# Pairing a minibinder with the sheet of a DUF3467 protein

An exposed β-sheet poses a double chemical problem. Its edge offers backbone groups that need hydrogen-bond partners, while its face mixes hydrophobic patches with charged side chains that are costly to bury. The target here, a DUF3467 domain-containing protein from Leptospiraceae, presents both to an 86-residue minibinder.

Target sequence: MSTAPNIPNESKIEIHLDPEILKGTFANVTNIGHAKEEFILDYLFIQQHPAPFGKLVSRMILTPGHAKRLLQALQENIRRYEEQFGTIDTGVSVPTNRTLQ

Starting binder: SLAEKVRKMSEEELEEFLRSEGLAEYQVRIVILLKKAKFSAEFQAYFIEQFERYGKNYQMVAANGKPVKPGDSAEEIMKILGLDKQ

Modelled complex:
Amino acid sequence: MSTAPNIPNESKIEIHLDPEILKGTFANVTNIGHAKEEFILDYLFIQQHPAPFGKLVSRMILTPGHAKRLLQALQENIRRYEEQFGTIDTGVSVPTNRTLQ
Amino acid sequence: SLAEKVRKMSEEELEEFLRSEGLAEYQVRIVILLKKAKFSAEFQAYFIEQFERYGKNYQMVAANGKPVKPGDSAEEIMKILGLDKQ
């Protein structure tokens, strides 16, 4: 009945849900860094008004492969979103005809 | 601590310190803009530490803007971060 932690890829991984995490947290800046073996995603909340305030809200550490797959998955999700709801306007366009991703 | 050192420095002292630590010019500009905008010394130190650890491989992306790039001027960085109308 103790832990059964080390059977990745062949059995279900038990998922624990922390209510504090499920609430989510607002962030308006993402800082992205990398070294040979890691990608860092820092999520920050930065405001200037009514007073200057900055806070590191979350730091995620990904392997390079995981970061690349995350990019690919996010791109596909955005594509599906835009098909259903229309083009997202970021104010800073990359070329966005259907042959460019 | 680095935050304690940064809190005691003027903008000119901090700029010189950051260059002596090897930060690129755009990284120096980011930290100095935070100091001018009166963000805490702890927040300034956080950026310094990331820039020291990751060098130019550390990018800032605002929710409504482009990533900050090497070579961006202070004015461009302020616009990207939304700090240019203060």
């Amino acid at each position: 009945m103790s832990t059964a932690p080390n059977i990745p890829n062949e059995s279900k991984i038990e998922i624990h849900l922390d209510p504090e995490i499920l609430k989510g947290t607002f962030a308006n800046v993402t800082n992205i860094g990398h070294a040979k073996e890691e990608f860092i995603l820092d999520y920050l909340f930065i405001q200037q008004h009514p007073a200057p305030f900055g806070k590191l809200v979350s730091r995620m550490i990904l392997t390079p492969g995981h970061a690349k797959r995350l990019l690919q998955a996010l791109q596909e999700n955005i594509r599906r979103y835009e098909e259903q709801f229309g083009t997202i306007d970021t104010g800073v366009s990359v070329p966005t005809n259907r042959t460019l991703q | 601590s680095l935050a304690e050192k940064v809190r005691k420095m003027s903008e000119e002292e901090l700029e010189e310190f950051l260059r002596s630590e090897g930060l690129a010019e755009y990284q120096v500009r980011i930290v100095i803009l935070l100091k001018k905008a009166k963000f805490s010394a702890e927040f300034q130190a956080y950026f310094i530490e990331q820039f020291e650890r990751y060098g130019k491989n550390y990018q800032m992306v605002a929710a409504n803007g482009k990533p900050v790039k090497p070579g961006d001027s202070a004015e461009e960085i302020m616009k990207i971060l939304g700090l240019d109308k203060q």

Nothing here is measured: the structures are predicted, and every binding outcome is inferred from them.

Initially, binder residues 57–63 pair with the target strand running from Asn28 to His34. The binder's fourth helix crosses target Ile40, Asp42, Leu44 and Ile46, and binder Phe39 reaches target Pro52–Gly54. Mutations always refer to the binder, and each variant is compared with the parent sequence, the best design so far.

## The ends of the interface and the paired strand

What does N57H/L83Y do at two loop positions? The prediction is essentially unchanged, and the parent sequence stays. His57 keeps Asn57's backbone hydrogen bond and packing with target His34, while Tyr83 replaces Leu83 against target Gln48. Both sites appear to accommodate a ring without profiting from it.

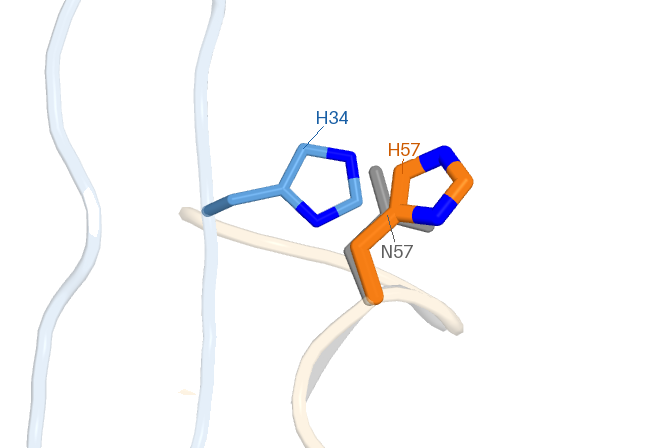
N57H beside target His34, with the old side chain in gray, the new one in orange and the target in blue. Here and below, any dashes link polar atoms that lie close in one sampled model; the text follows the consensus of the predictions, so the two can differ.

How does F39V/R53Q fare? It comes out behind in the prediction. Binder Phe39 spreads from its loop over target Ile46, Gln47 and Pro52–Gly54, whereas the shorter valine only grazes the last stretch. On the fourth helix, neutral Gln53 gives up arginine's salt bridge to target Glu38. Either change could account for the loss.

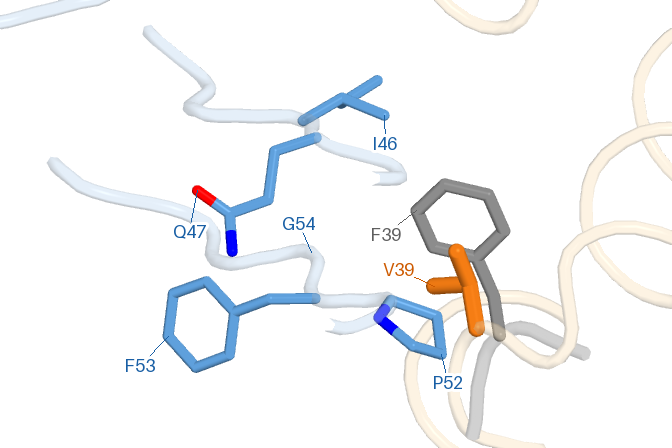
F39V with target Ile46, Gln47, Pro52, Phe53 and Gly54.

What follows from Y54F/A62V? The variant is about level in silico and is not kept. On the binder's helix, Phe54 loses tyrosine's hydrogen bond to target Glu38 but still covers target His34 and Ile40, adding Gly33. Binder Asn57 loses its backbone bond, and strand residue 62 remains marginal. The hydroxyl at 54 seems dispensable in this setting.

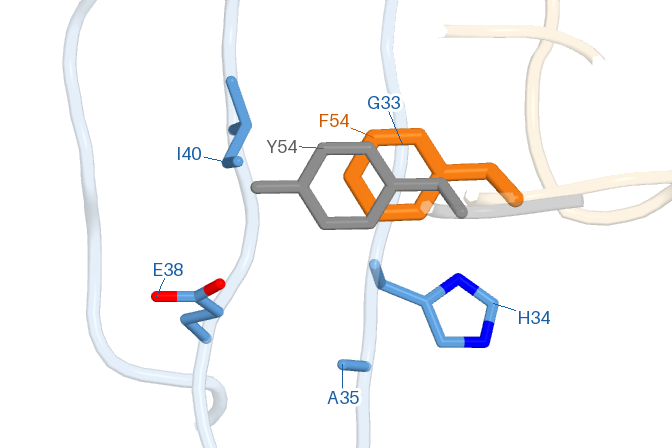
Y54F among target Gly33, His34, Ala35, Glu38 and Ile40.

How does the paired strand respond to Q59L/M60K? The result is a predicted loss. Leu59 retains the backbone bond to target Ile32, and Lys60 lies against target Val29 as well as methionine's partner, Asn31. No contact disappears to explain the result, although placing a charge beside valine may carry a desolvation cost.

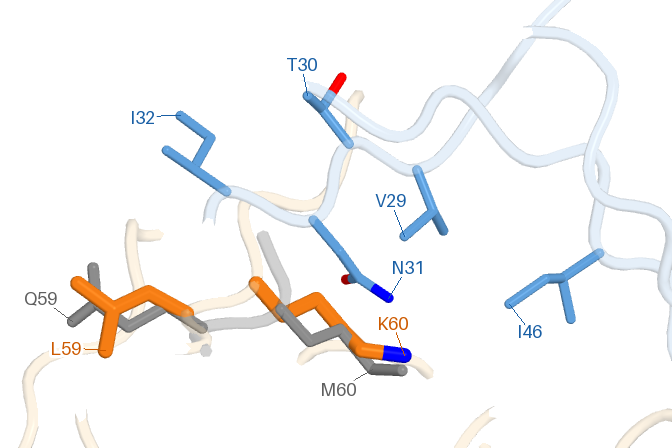
Q59L/M60K with target Val29–Ile32 and Ile46.

## The helix across the sheet and the flanking loops

What is expected of Y54I/N57A? It falls far behind in the prediction, with no reliable binding pose. The mutations remove the ring covering target His34 and Ile40, its hydroxyl bond to target Glu38, and the loop asparagine beside His34. Since phenylalanine is tolerated at 54, losing the ring is a plausible cause, though Ala57 may contribute.

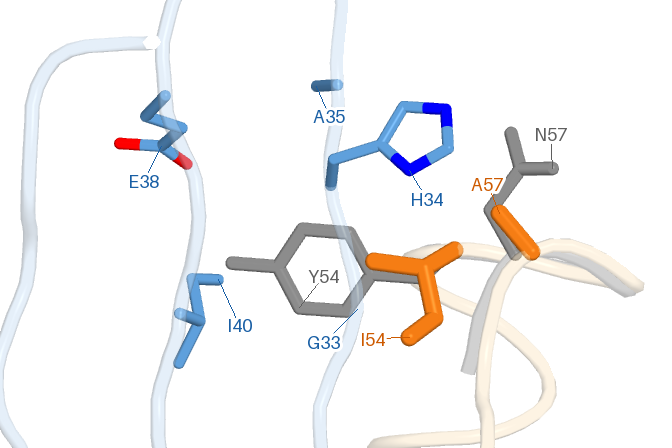
Y54I/N57A near target Gly33, His34, Glu38 and Ile40.

What about F43Y/N57Q, a pair of chemically modest changes? This variant is expected to be a much weaker binder, and its placement is uncertain. In the parent sequence, helix residue Phe43 sits on target Leu44, Ile46 and Gly54, where an added hydroxyl might be buried without a partner. The longer amide at binder position 57 cannot be excluded as a cause.

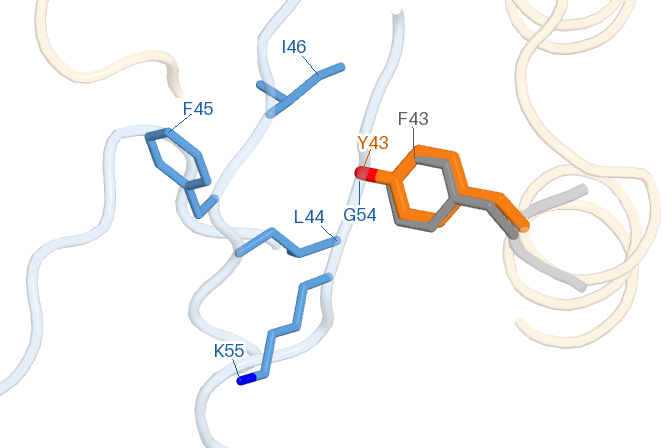
F43Y with target Leu44, Phe45, Ile46, Gly54 and Lys55.

Does L83Y/Q86L, in the binder's tail, change anything? The prediction hardly moves, so the parent sequence stands. Tyr83 only brushes target Gln48, where leucine rests, and Leu86 loses glutamine's faint contact with target His49. The tail appears to contribute little.

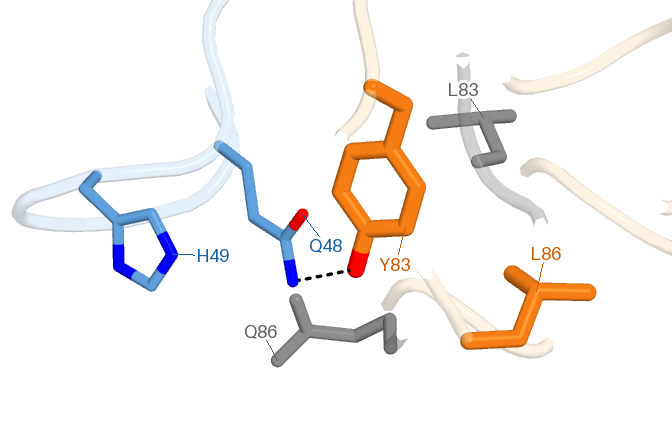
L83Y/Q86L beside target Gln48 and His49.

What happens with Q50M/Y58F, in the helix and strand respectively? It comes out ahead in the prediction and becomes the parent sequence. Met50 gives up glutamine's hydrogen bond to target Arg59. Phe58 loses tyrosine's bond to target Asp42 and its packing on Ile32 and Gly33, but stays against Asn31.

Meanwhile, binder Tyr46 gains a hydrogen bond to target Asn31, and binder Arg53 no longer sits close to the like-charged target Arg59. The original hydrogen bonds may not have repaid the cost of shedding water, but neither mutation can be credited alone.

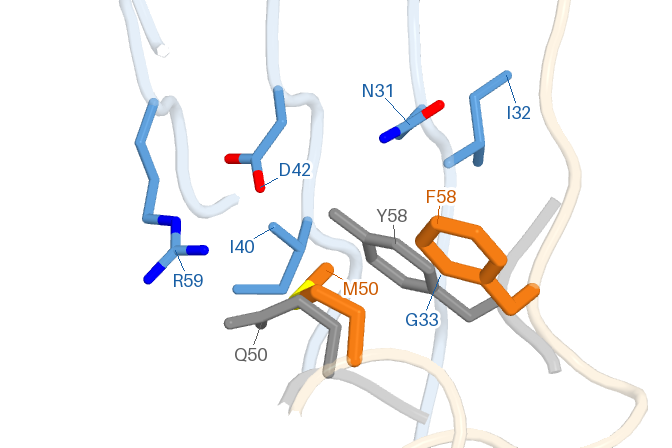
Q50M/Y58F with target Asn31–Gly33, Ile40, Asp42 and Arg59.

Where does R53F/A63F lead? It underperforms in silico. Loop residue Phe63 keeps alanine's backbone bond to target Asn28 and adds contact with target Ala27, but Phe53 cannot form the salt bridge to target Glu38. The extra packing may be too little to offset the lost charge pair.

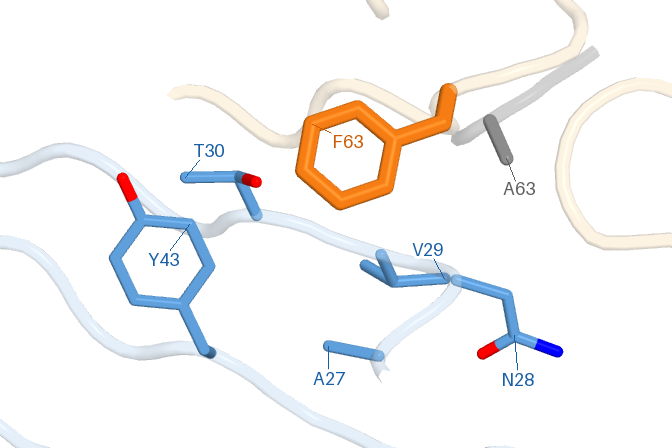
A63F near target Ala27–Thr30 and Tyr43.

## The supporting helices and the strand edge

How does A37S/M78E, in the third and fifth helices, compare? It brings a predicted gain, and both mutations carry forward. Ser37 skims target Gln48 in addition to Pro52, while position 78 has no lasting target contact before or after. Binder Met60 now settles on target Val29, but the contacts offer no clear explanation.

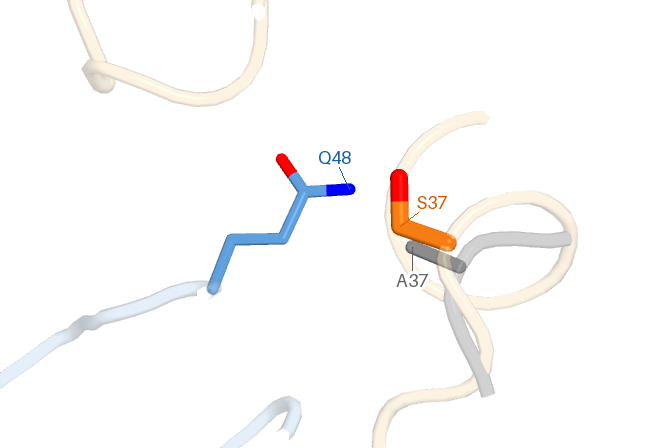
A37S beside target Gln48.

What comes of placing polar groups along the edge with F58N/A63T? The pair is expected to hurt. Asn58 exchanges ring packing for hydrogen bonds to target Asn31 and the Ile32 backbone, and Thr63 adds a bond to the target Asn28 backbone. Binder Phe43 also loses contact with target Leu44. Bonds that merely replace those to water may be poor compensation for nonpolar packing.

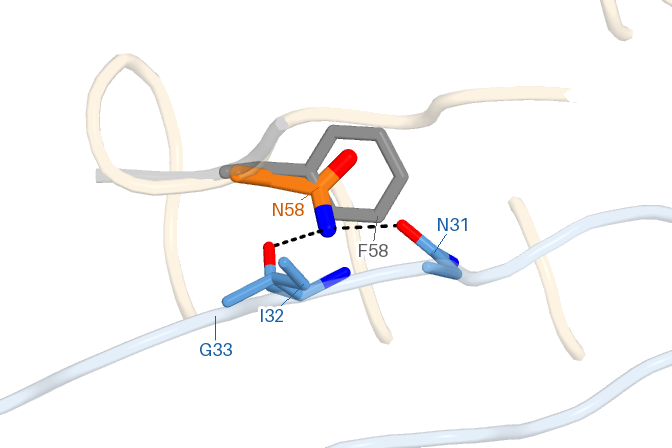
F58N with target Asn31, Ile32 and Gly33.

What is the effect of A24L/L34F? The variant outperforms the parent sequence in silico and replaces it. Phe34 reaches from the third helix to target Ile46, whereas Leu34 makes no steady contact. Loop position 24 stays off the interface. A few contacts lapse, including binder Phe39 with target Gln47. Better coverage of Ile46 is a reasonable explanation, though Leu24 could act indirectly.

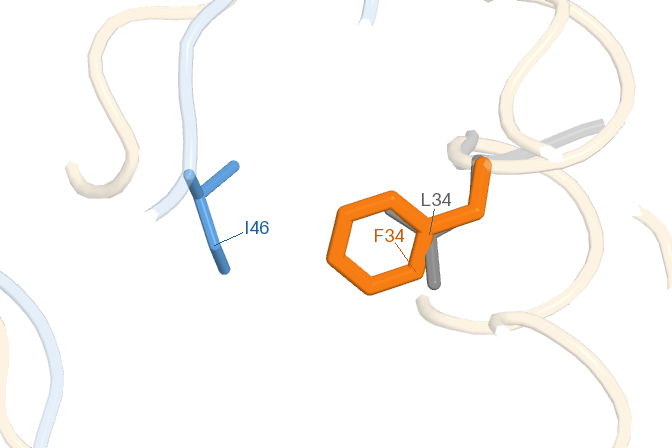
L34F beside target Ile46.

How does R53H/L81S turn out? The predicted loss is large. Histidine, shorter than arginine and mostly neutral, loses the salt bridge to target Glu38. On the fifth helix, Ser81 drops leucine's light contact with target Val29. Every variant replacing Arg53 falls behind, which suggests that the bridge matters, although each carries a second mutation.

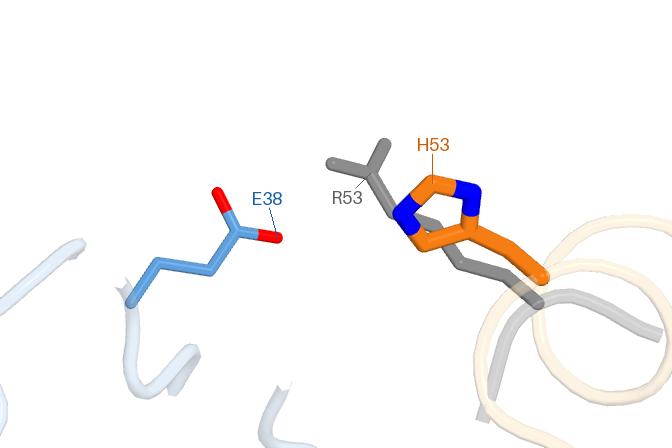
R53H beside target Glu38.

## Side chains over the sheet face

What does F34L/F58L do? It is expected to give a weaker binder. Returning to Leu34 removes that position's contact with target Ile46. Leu58 still meets target Asn31, but binder Phe43 loses target Leu44. The result fits a preference for rings at 34 and 58 without separating their contributions.

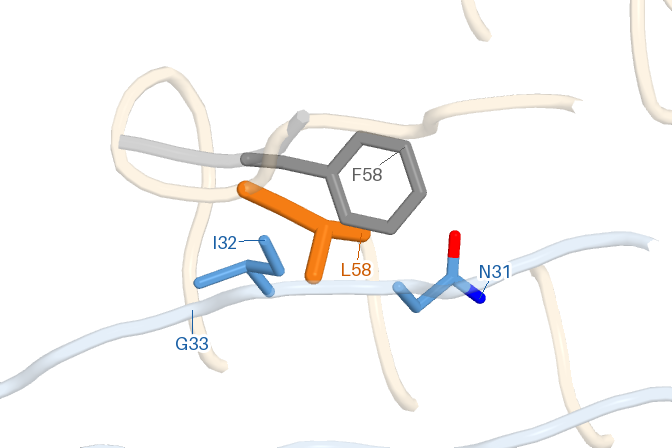
F58L with target Asn31, Ile32 and Gly33.

And M60A/L81I? This variant comes out far behind in the prediction. Ala60 scarcely reaches target Val29, which methionine covers, while Ile81 contacts target Gln48 in place of leucine's glancing touch on Val29. New peripheral contacts appear, but they seem not to make up for uncovering that valine.

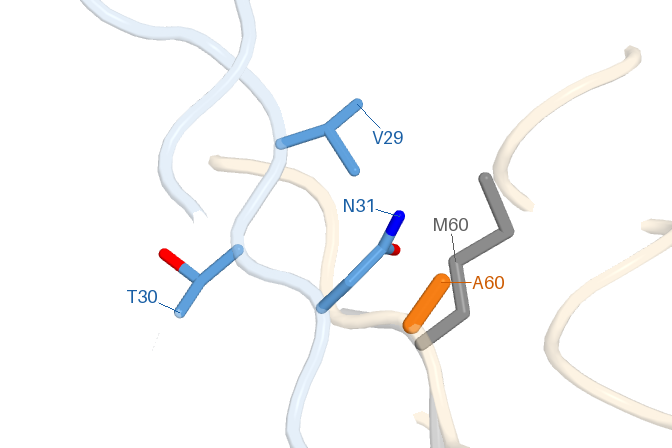
M60A with target Val29, Thr30 and Asn31.

What if F58I/M60F moves the ring along the binder's strand? It underperforms by a wide margin in silico. Ile58 touches target Gly33 instead of Asn31, and Phe60 covers target Asn31 as well as Val29. Binder Phe43 again loses target Leu44, as in the Asn58 and Leu58 variants, so a ring at 58 may help seat the neighbouring helix.

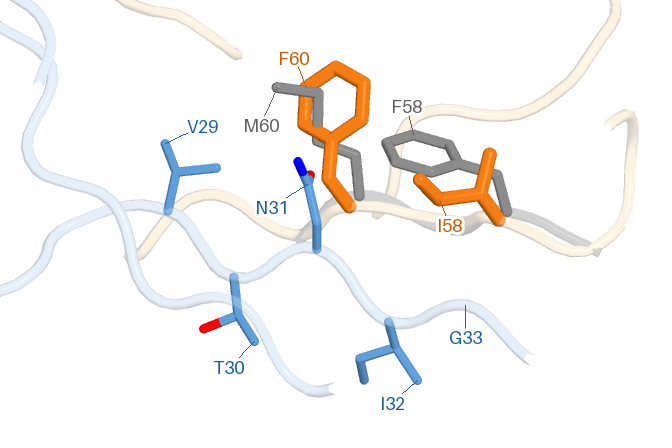
F58I/M60F along target Val29–Gly33.

How does the fourth helix take F43A/Y54R? The pair is expected to hurt greatly, and no dependable pose emerges. Alanine removes the ring that covers target Leu44, Ile46 and Gly54. Arginine puts a flexible, charged chain in place of the ring over target Gly33, His34 and Ile40. Either could plausibly dislodge the helix.

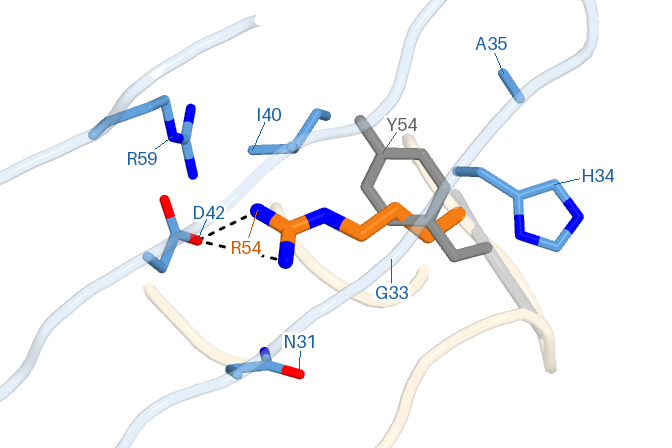
Y54R near target Gly33, His34, Ile40, Asp42 and Arg59.

## The whole interface

The best design carries A24L/L34F/A37S/Q50M/Y58F/M78E. It comes out far ahead of the starting binder in the prediction, with a confidently modelled interface.

Final sequence: SLAEKVRKMSEEELEEFLRSEGLLEYQVRIVILFKKSKFSAEFQAYFIEMFERYGKNFQMVAANGKPVKPGDSAEEIEKILGLDKQ

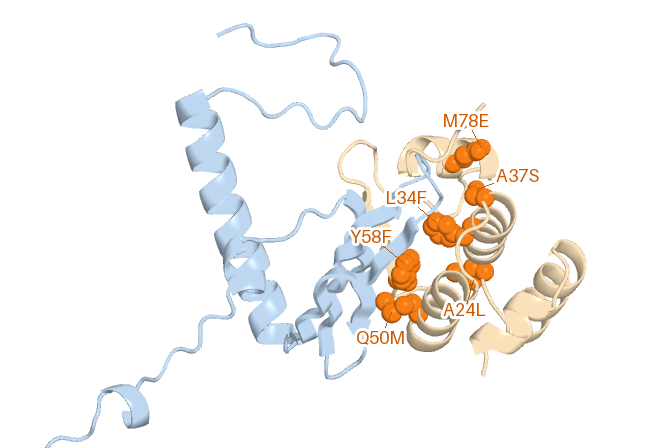
The final complex, with the target in pale blue, the binder in pale orange and side chains that differ from the start as orange spheres.

The predictions favor a binder that pairs with the sheet's edge and covers its face with aromatic rings. The backbones of binder residues 57, 59, 61 and 63 bond to target His34, Ile32, Thr30 and Asn28. Binder Phe34, Phe39, Phe43 and Phe47 cover the patch formed by target Leu44, Ile46 and Pro52–Gly54. Nearer the edge, the favored side chains are tyrosine or phenylalanine at 54, phenylalanine at 58 against target Asn31, and flexible, nonpolar methionine at 60 over target Val29.

Polar side chains are favored selectively: binder Arg53 pairs with target Glu38, and binder Tyr46 bonds to target Asn31 and Asp42. Because mutations come in pairs, individual preferences remain inferences. Taken together, the predictions argue against shrinking the interface rings, adding a hydroxyl at 43, replacing Arg53 or Met60, or trading the packing at 58 for extra hydrogen bonds.